A tryptophan on a loop, beside a sheet of mostly small side chains, marks this site on the invasion associated locus B family protein of Histidinibacterium lentulum. The binder is a helical miniprotein of 74 residues.

Target: MSCCVFRARQNMSRALGWVSAVAVAGLAAGPSSASVERFQDWEVACVDGGGCVAATTAVAEDRTWLGTVRVREMDDAGGPVMQILAPAGIHLASGLFVELPGRSVKQATFIRCDAGVCEAQLSLTDAEFQTWRRGLDAEIRYRPHVDVSPIVFEVSLLGITAAMRRARELSE

Starting binder: MEEIIKEAMKKLENSKNADEALEEIKKLDLSDDQYLQLFTVIGIIITSGVLDNDKSQKKKYAEVFIAVRKRLAQ

Predicted structure:
Amino acid sequence: MSCCVFRARQNMSRALGWVSAVAVAGLAAGPSSASVERFQDWEVACVDGGGCVAATTAVAEDRTWLGTVRVREMDDAGGPVMQILAPAGIHLASGLFVELPGRSVKQATFIRCDAGVCEAQLSLTDAEFQTWRRGLDAEIRYRPHVDVSPIVFEVSLLGITAAMRRARELSE
Amino acid sequence: MEEIIKEAMKKLENSKNADEALEEIKKLDLSDDQYLQLFTVIGIIITSGVLDNDKSQKKKYAEVFIAVRKRLAQ
Repeated sequence: MSCCVFRARQNMSRALGWVSAVAVAGLAAGPSSASVERFQDWEVACVDGGGCVAATTAVAEDRTWLGTVRVREMDDAGGPVMQILAPAGIHLASGLFVELPGRSVKQATFIRCDAGVCEAQLSLTDAEFQTWRRGLDAEIRYRPHVDVSPIVFEVSLLGITAAMRRARELSE
Repeated sequence: MEEIIKEAMKKLENSKNADEALEEIKKLDLSDDQYLQLFTVIGIIITSGVLDNDKSQKKKYAEVFIAVRKRLAQ
């Protein structure tokens, strides 16, 4: 006994489908590989497949690049890791040093130089990080050449806490 | 500002080489502050390891990084 069902199906299915055809295609952002947000002097940048980090770049008055600092949290019981990107060609053996608020000086360990960048790394305890992030700036120094005075510069810490929180949120 | 940096990153990703990427990025008329932001983002990418399996992309990104560094100082 399909005559009533058959006719109702024919009539109903023809009229209704088109009103719902306004599917919003605007959800498809292009194949963007990065997103960027600013928190005072810090940036949060995300890379597809690479996660999100909080970072800030220091330049000289003439806008020569001095260094970039980024911070990420460890997966295990360790505290935050501070990473410093410096121009390739600096004198690695003289070291790269960070003066934390409260006058504590720590040496960062150079990990790799590639693509015009040397990366140094410094692990902070939670206590060191809490003292550090409450400061206004941090001082960094390295030698561009063994016989040249160190380049000494400050990076702003304004916005670091908000930037790190946002980077964590976006990585979840 | 975030949107224009995303657009610059799309130009970088989609261009066949660094020279083409730089020409496309120039058309965006980025401010000095926006070039600094772009520089920071490219630096994050080239040190993240995400490009380690794509030599041509890694070379392109590194060359643009160096060129943007020079632009900062102008």

All structures, and all verdicts on whether binding rises, falls or holds, are computed rather than measured. Each round mutates the incumbent, the best binder so far.

Q: What does E13Y+A62V+F65W do to the starting binder?

A: It ranks lower and is discarded. In helix 1, Y13 exchanges a hydrogen bond to target S33 for contact with target P31 and S32. In helix 4, the larger V62 still meets target A115, and the new tryptophan still meets target W65 and V117. The lost bond or the added bulk could be responsible.

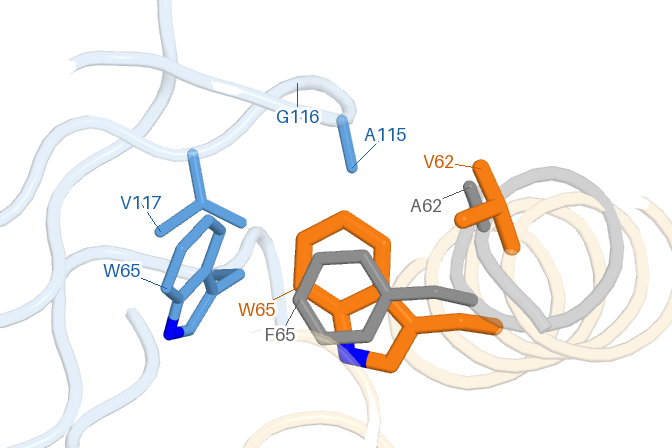
F65W and A62V near target W65, A115 and V117, with old side chains gray, new ones orange and target residues blue. These views use one predicted model apiece and draw its polar contacts as dashes; the text follows the consensus of the predictions, so the two can differ.

Q: How does I45T, in helix 3, fare?

A: Predicted affinity increases, and this becomes the incumbent. Threonine rests against target V47 as isoleucine did, while binder I44 gains contact with target R70. The smaller, still branched side chain may let the helix settle closer.

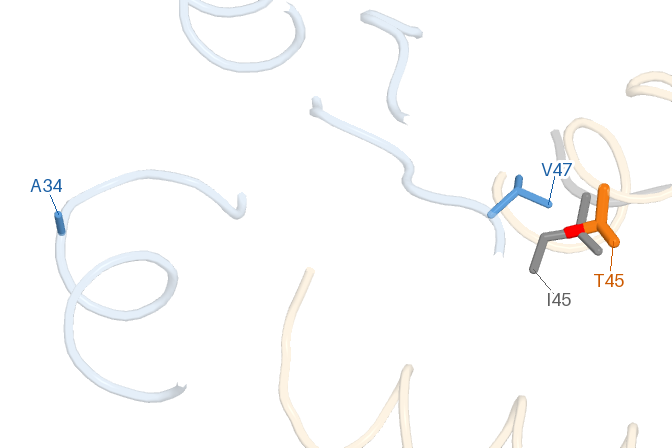
I45T beside target A34 and V47.

Q: What follows from D33Q+Q37N, both in helix 3?

A: The modelled interface deteriorates, so the incumbent stays. Binder D33 forms a salt bridge with target R38, which neutral glutamine only grazes. Binder Q37 lies against target E43, which the shorter asparagine hardly reaches. Either loss could matter.

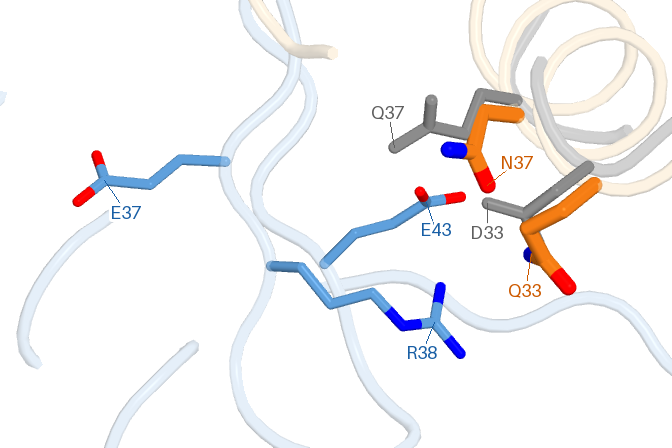
Q37N and D33Q with target E37, R38 and E43.

Q: Where does M1L+D33E+S48K rank?

A: Below the incumbent, and it is dropped. The binder's first residue loses its faint contact, and E33 keeps the bridge to target R38. In helix 3, K48 reaches target V47 and hydrogen-bonds to the G50 backbone, where serine made little contact. However, target R70 loses its contact with binder I44 and its backbone hydrogen bond with binder T47. A lysine so near that arginine may unsettle it.

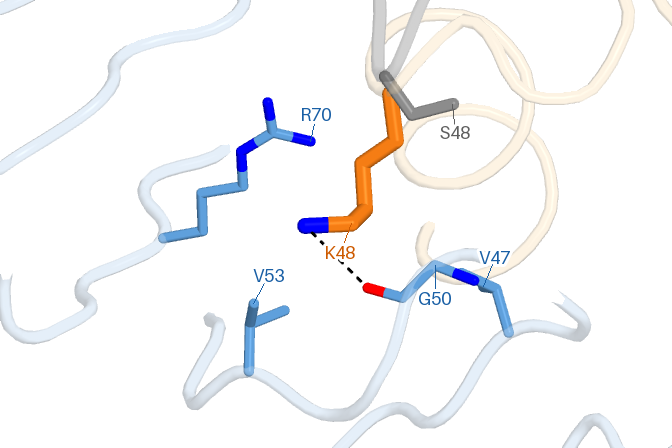
S48K among target V47, G50, V53 and R70.

Q: What is the effect of E13D+D32E+A73L?

A: Predicted affinity decreases, and none is kept. Neither acid at binder position 13 holds a steady contact. In helix 3, E32 replaces a backbone hydrogen bond to target R63 with a salt bridge, and in helix 4, L73 reaches target T64. Meanwhile binder Q37 loses target E43 and binder I44 loses target R70, which may outweigh the gains.

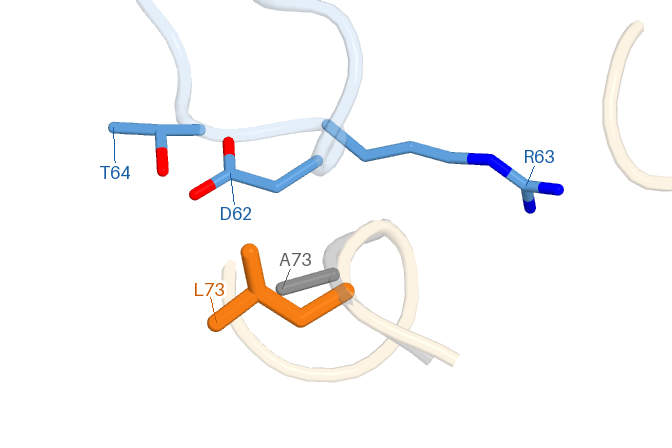
A73L next to target D62, R63 and T64.

Q: How does E2Q+D33E compare with the incumbent?

A: It ranks about level, so the incumbent remains. Binder residue 2, in helix 1, shifts from target E37 to V36, and E33 preserves the bridge to target R38. Either acid seems to serve at position 33, which suggests that D33E was not the trouble alongside M1L and S48K.

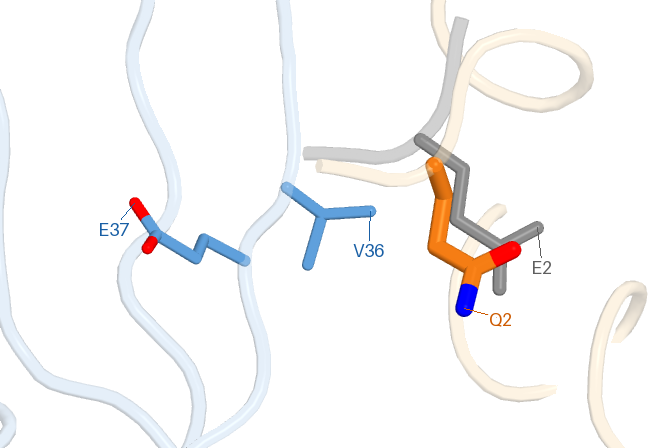
E2Q beside target V36 and E37.

Q: What happens with V41L+A73K?

A: The modelled interface improves, and both mutations are carried forward. In helix 3, valine only brushes target A45, whereas the longer leucine spans A34, S35 and A45, plausibly filling spare room over these small residues. Where alanine scarcely reached the target loop, K73 forms a salt bridge with D62 and a hydrogen bond with T64. This round alone cannot divide the credit.

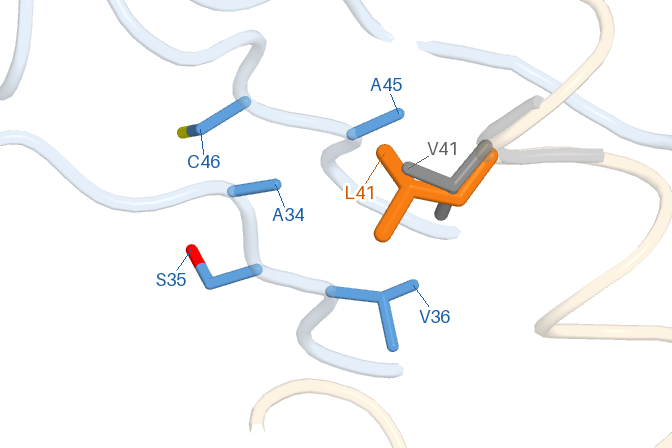
V41L with target A34, S35, V36, A45 and C46.

Q: How does the design respond to I44G+L72F?

A: It ranks far lower and is rejected. The variant cannot be placed on the target with confidence, so its contacts are unknown. In the incumbent, I44 of helix 3 covers target A45, V53, A55 and R70, and L72 of helix 4 makes a backbone hydrogen bond with target R63. Glycine removes a central hydrophobic side chain and tends to weaken helices, a likely cause, though F72 may contribute.

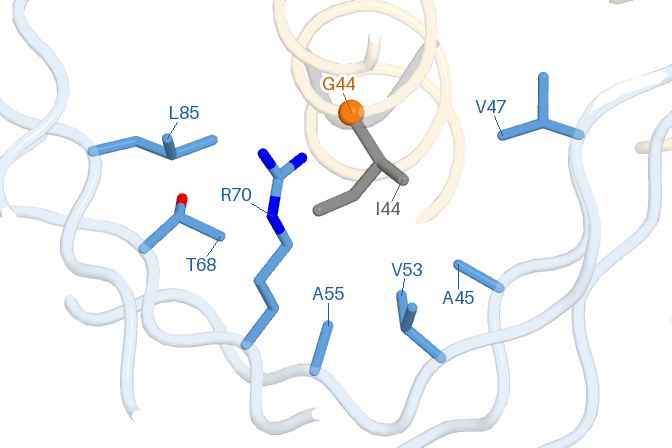
I44G overlaid on the earlier design's pose, with target A45, V53, A55 and R70.

Q: What comes of E13K+Q37S+S48D?

A: Predicted affinity increases, making this the new incumbent. Binder E13 sits near the like charge of target D48, and lysine turns that repulsion into a salt bridge. Binder S37 hydrogen-bonds to target E43, where glutamine had come to lean on V36 and R38. The binder's new D48 touches target V47, as serine did. The charge reversal is an appealing explanation, but it is not tested alone.

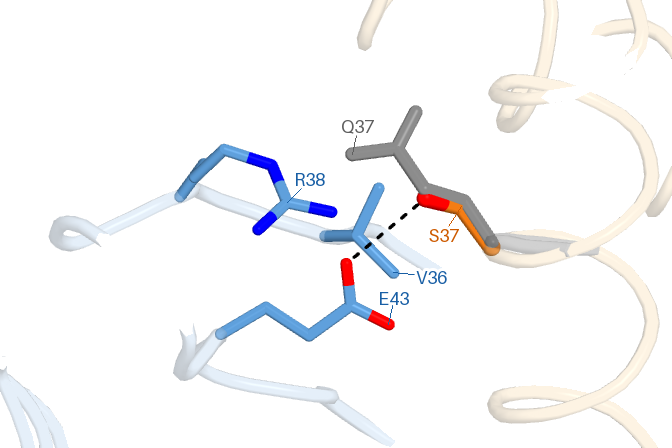
Q37S with target V36, R38 and E43.

Q: What is the verdict on S37F+F39D+L72I?

A: Predicted affinity decreases sharply, and the incumbent stands. No reliable bound arrangement emerges, so only the old contacts offer clues. Phenylalanine cannot make the hydrogen bond from binder S37 to target E43. Aspartate puts a charge where the F39 ring of helix 3 lay against target T57 and W65. Both look costly, and the part played by I72 is unknown.

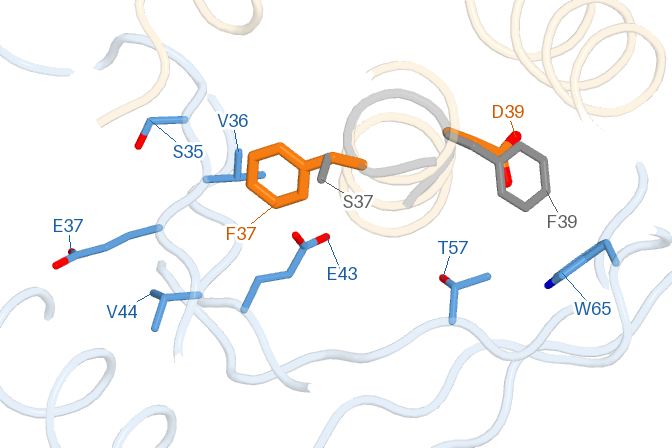
S37F and F39D overlaid on the earlier design's pose, with target V36, E43, T57 and W65.

Q: How does F39L+T40H turn out?

A: The modelled interface deteriorates greatly, and the pair is discarded. Binder L39 keeps target W65 but loses T57. Its neighbour H40 retains threonine's hydrogen bond to target T57, adds one to E43 and presses against A55 and T56. Yet binder L36 loses target T57 and binder I5 loses target V36. Histidine may be too bulky against the sheet, or leucine a poor substitute for the ring.

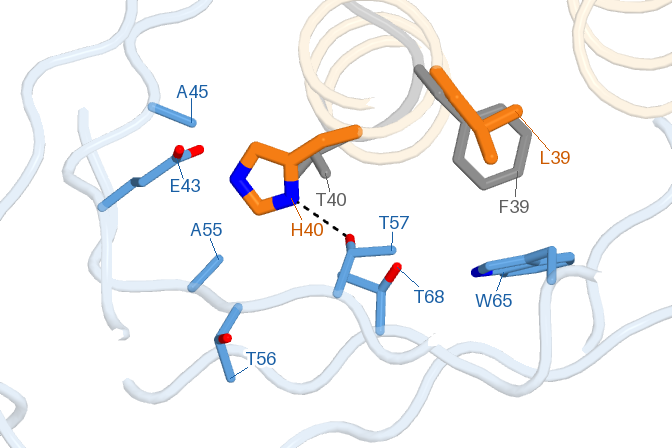
T40H and F39L near target E43, A55, T56, T57 and W65.

Q: What does E2S+K73A do?

A: Predicted affinity is essentially unchanged, and the incumbent is retained. Binder S2 lets go of target E37 but hydrogen-bonds to the V36 backbone. A73 gives up the lysine's bonds to target D62 and T64. Unless serine compensates, those bonds are worth little, hinting that V41L supplied the earlier gain.

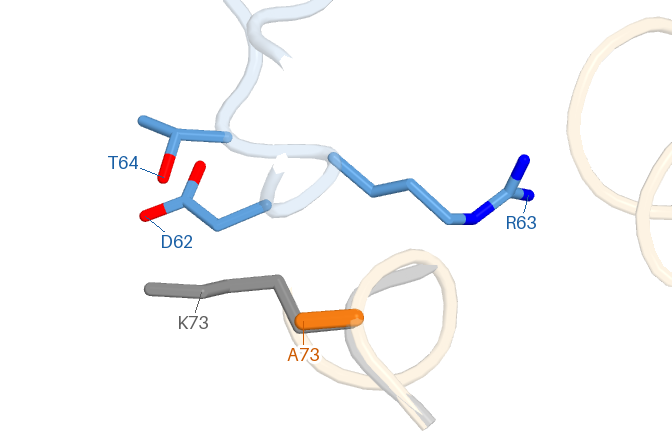
K73A beside target D62, R63 and T64.

Q: Where does I44Y+K73E land?

A: It ranks much lower and is not adopted. Binder Y44 reaches target V47 and C52 but loses A55 and the backbone hydrogen bond with R70. Binder T47 also loses its backbone bond with target R70 and its contact with L85. E73 trades the bridge to target D62 for a hydrogen bond to the W65 backbone. An oversized tyrosine probably disturbs the centre, although an acid near target D62 may hurt too.

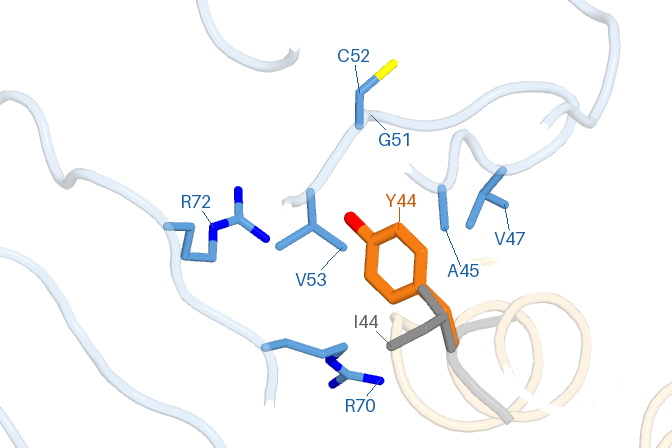
I44Y among target A45, V47, C52, V53 and R70.

Q: What about I46V, in helix 3?

A: The modelled interface holds steady, and the incumbent keeps its place. Isoleucine only skims target A115 and V117, while valine sits against A115. This marginal position appears to accept either branched hydrophobic residue.

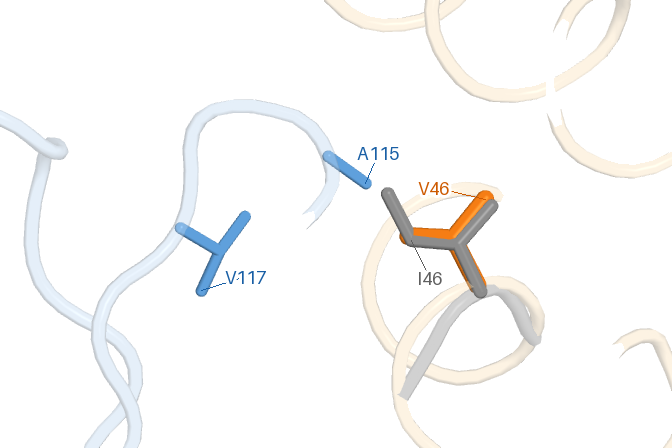
I46V with target A115 and V117.

Q: What results from F39W+D48E?

A: A large decrease in predicted affinity, so both are dropped. Binder W39 keeps target W65 but loses T57. Binder E48 leaves target V47 for salt bridges with R70 and R72, while binder I44 loses target A45 and A55. The larger ring or the longer acid may shift helix 3, with the new bridges failing to repay the lost packing.

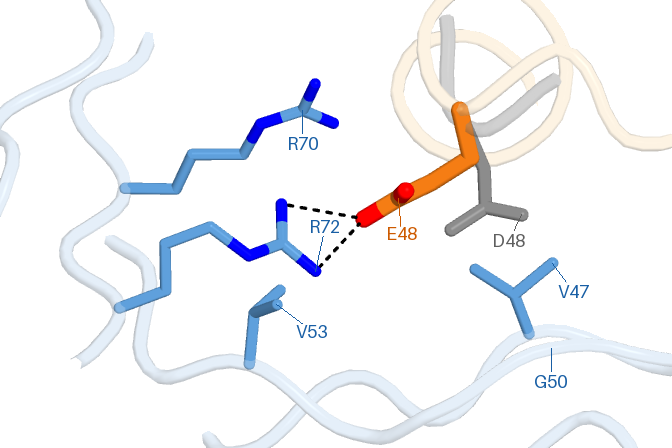
D48E near target V47, R70 and R72.

Q: How does K73N fare on its own?

A: It ranks about the same, and lysine stays. Asparagine keeps the contact with target R63 and the hydrogen bond to T64 but loses the bridge to D62. With the mutation isolated, that bridge appears dispensable, perhaps because surface charges are already well satisfied by water.

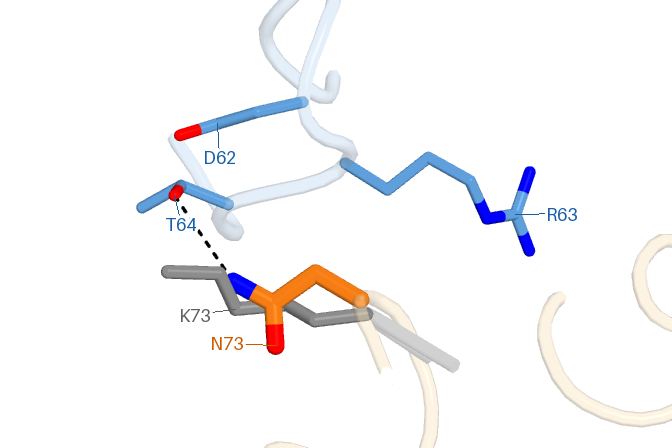
K73N next to target D62, R63 and T64.

The best design overall carries E13K+Q37S+V41L+I45T+S48D+A73K. It ranks far higher than the start, and its interface is predicted with confidence.

Final binder: MEEIIKEAMKKLKNSKNADEALEEIKKLDLSDDQYLSLFTLIGITITDGVLDNDKSQKKKYAEVFIAVRKRLKQ

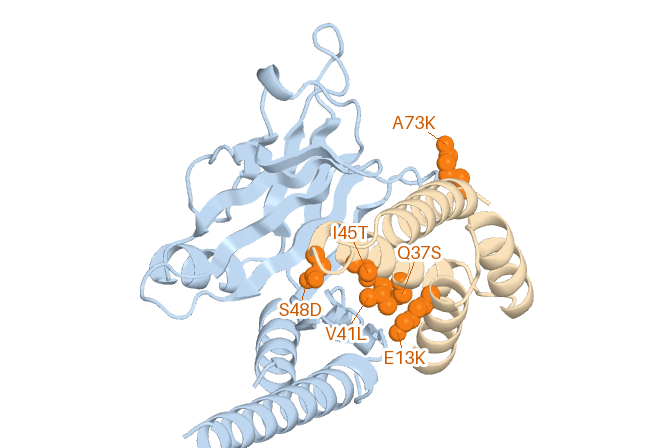
The final complex, with the target pale blue, the binder pale orange and side chains that differ from the start as orange spheres.

The predictions favor a binder whose helix 3 fits closely against the target's sheet. They favor isoleucine at binder position 44 over target A45, V53 and A55, leucine at 41 over A34, S35 and A45, and phenylalanine at 39 across T57 and W65. Threonine suits binder positions 40, 45 and 47, meeting target T57, V47 and R70 respectively. Of these, only the threonine at 45 is supported by a single mutation, and that at 47 is never varied.

Around this core, the favored design has lysine at 13 facing target D48, an acid at 33 near target R38, serine at 37 for target E43 and a short aspartate at 48. Binder positions 2, 46 and 73 tolerate some variation. The combinations to avoid, by these predictions, replace F39, shrink or enlarge I44, add bulk at 37 or 40, or lengthen residue 48. Extra salt bridges at the rim are not expected to make up for disturbed packing at the centre.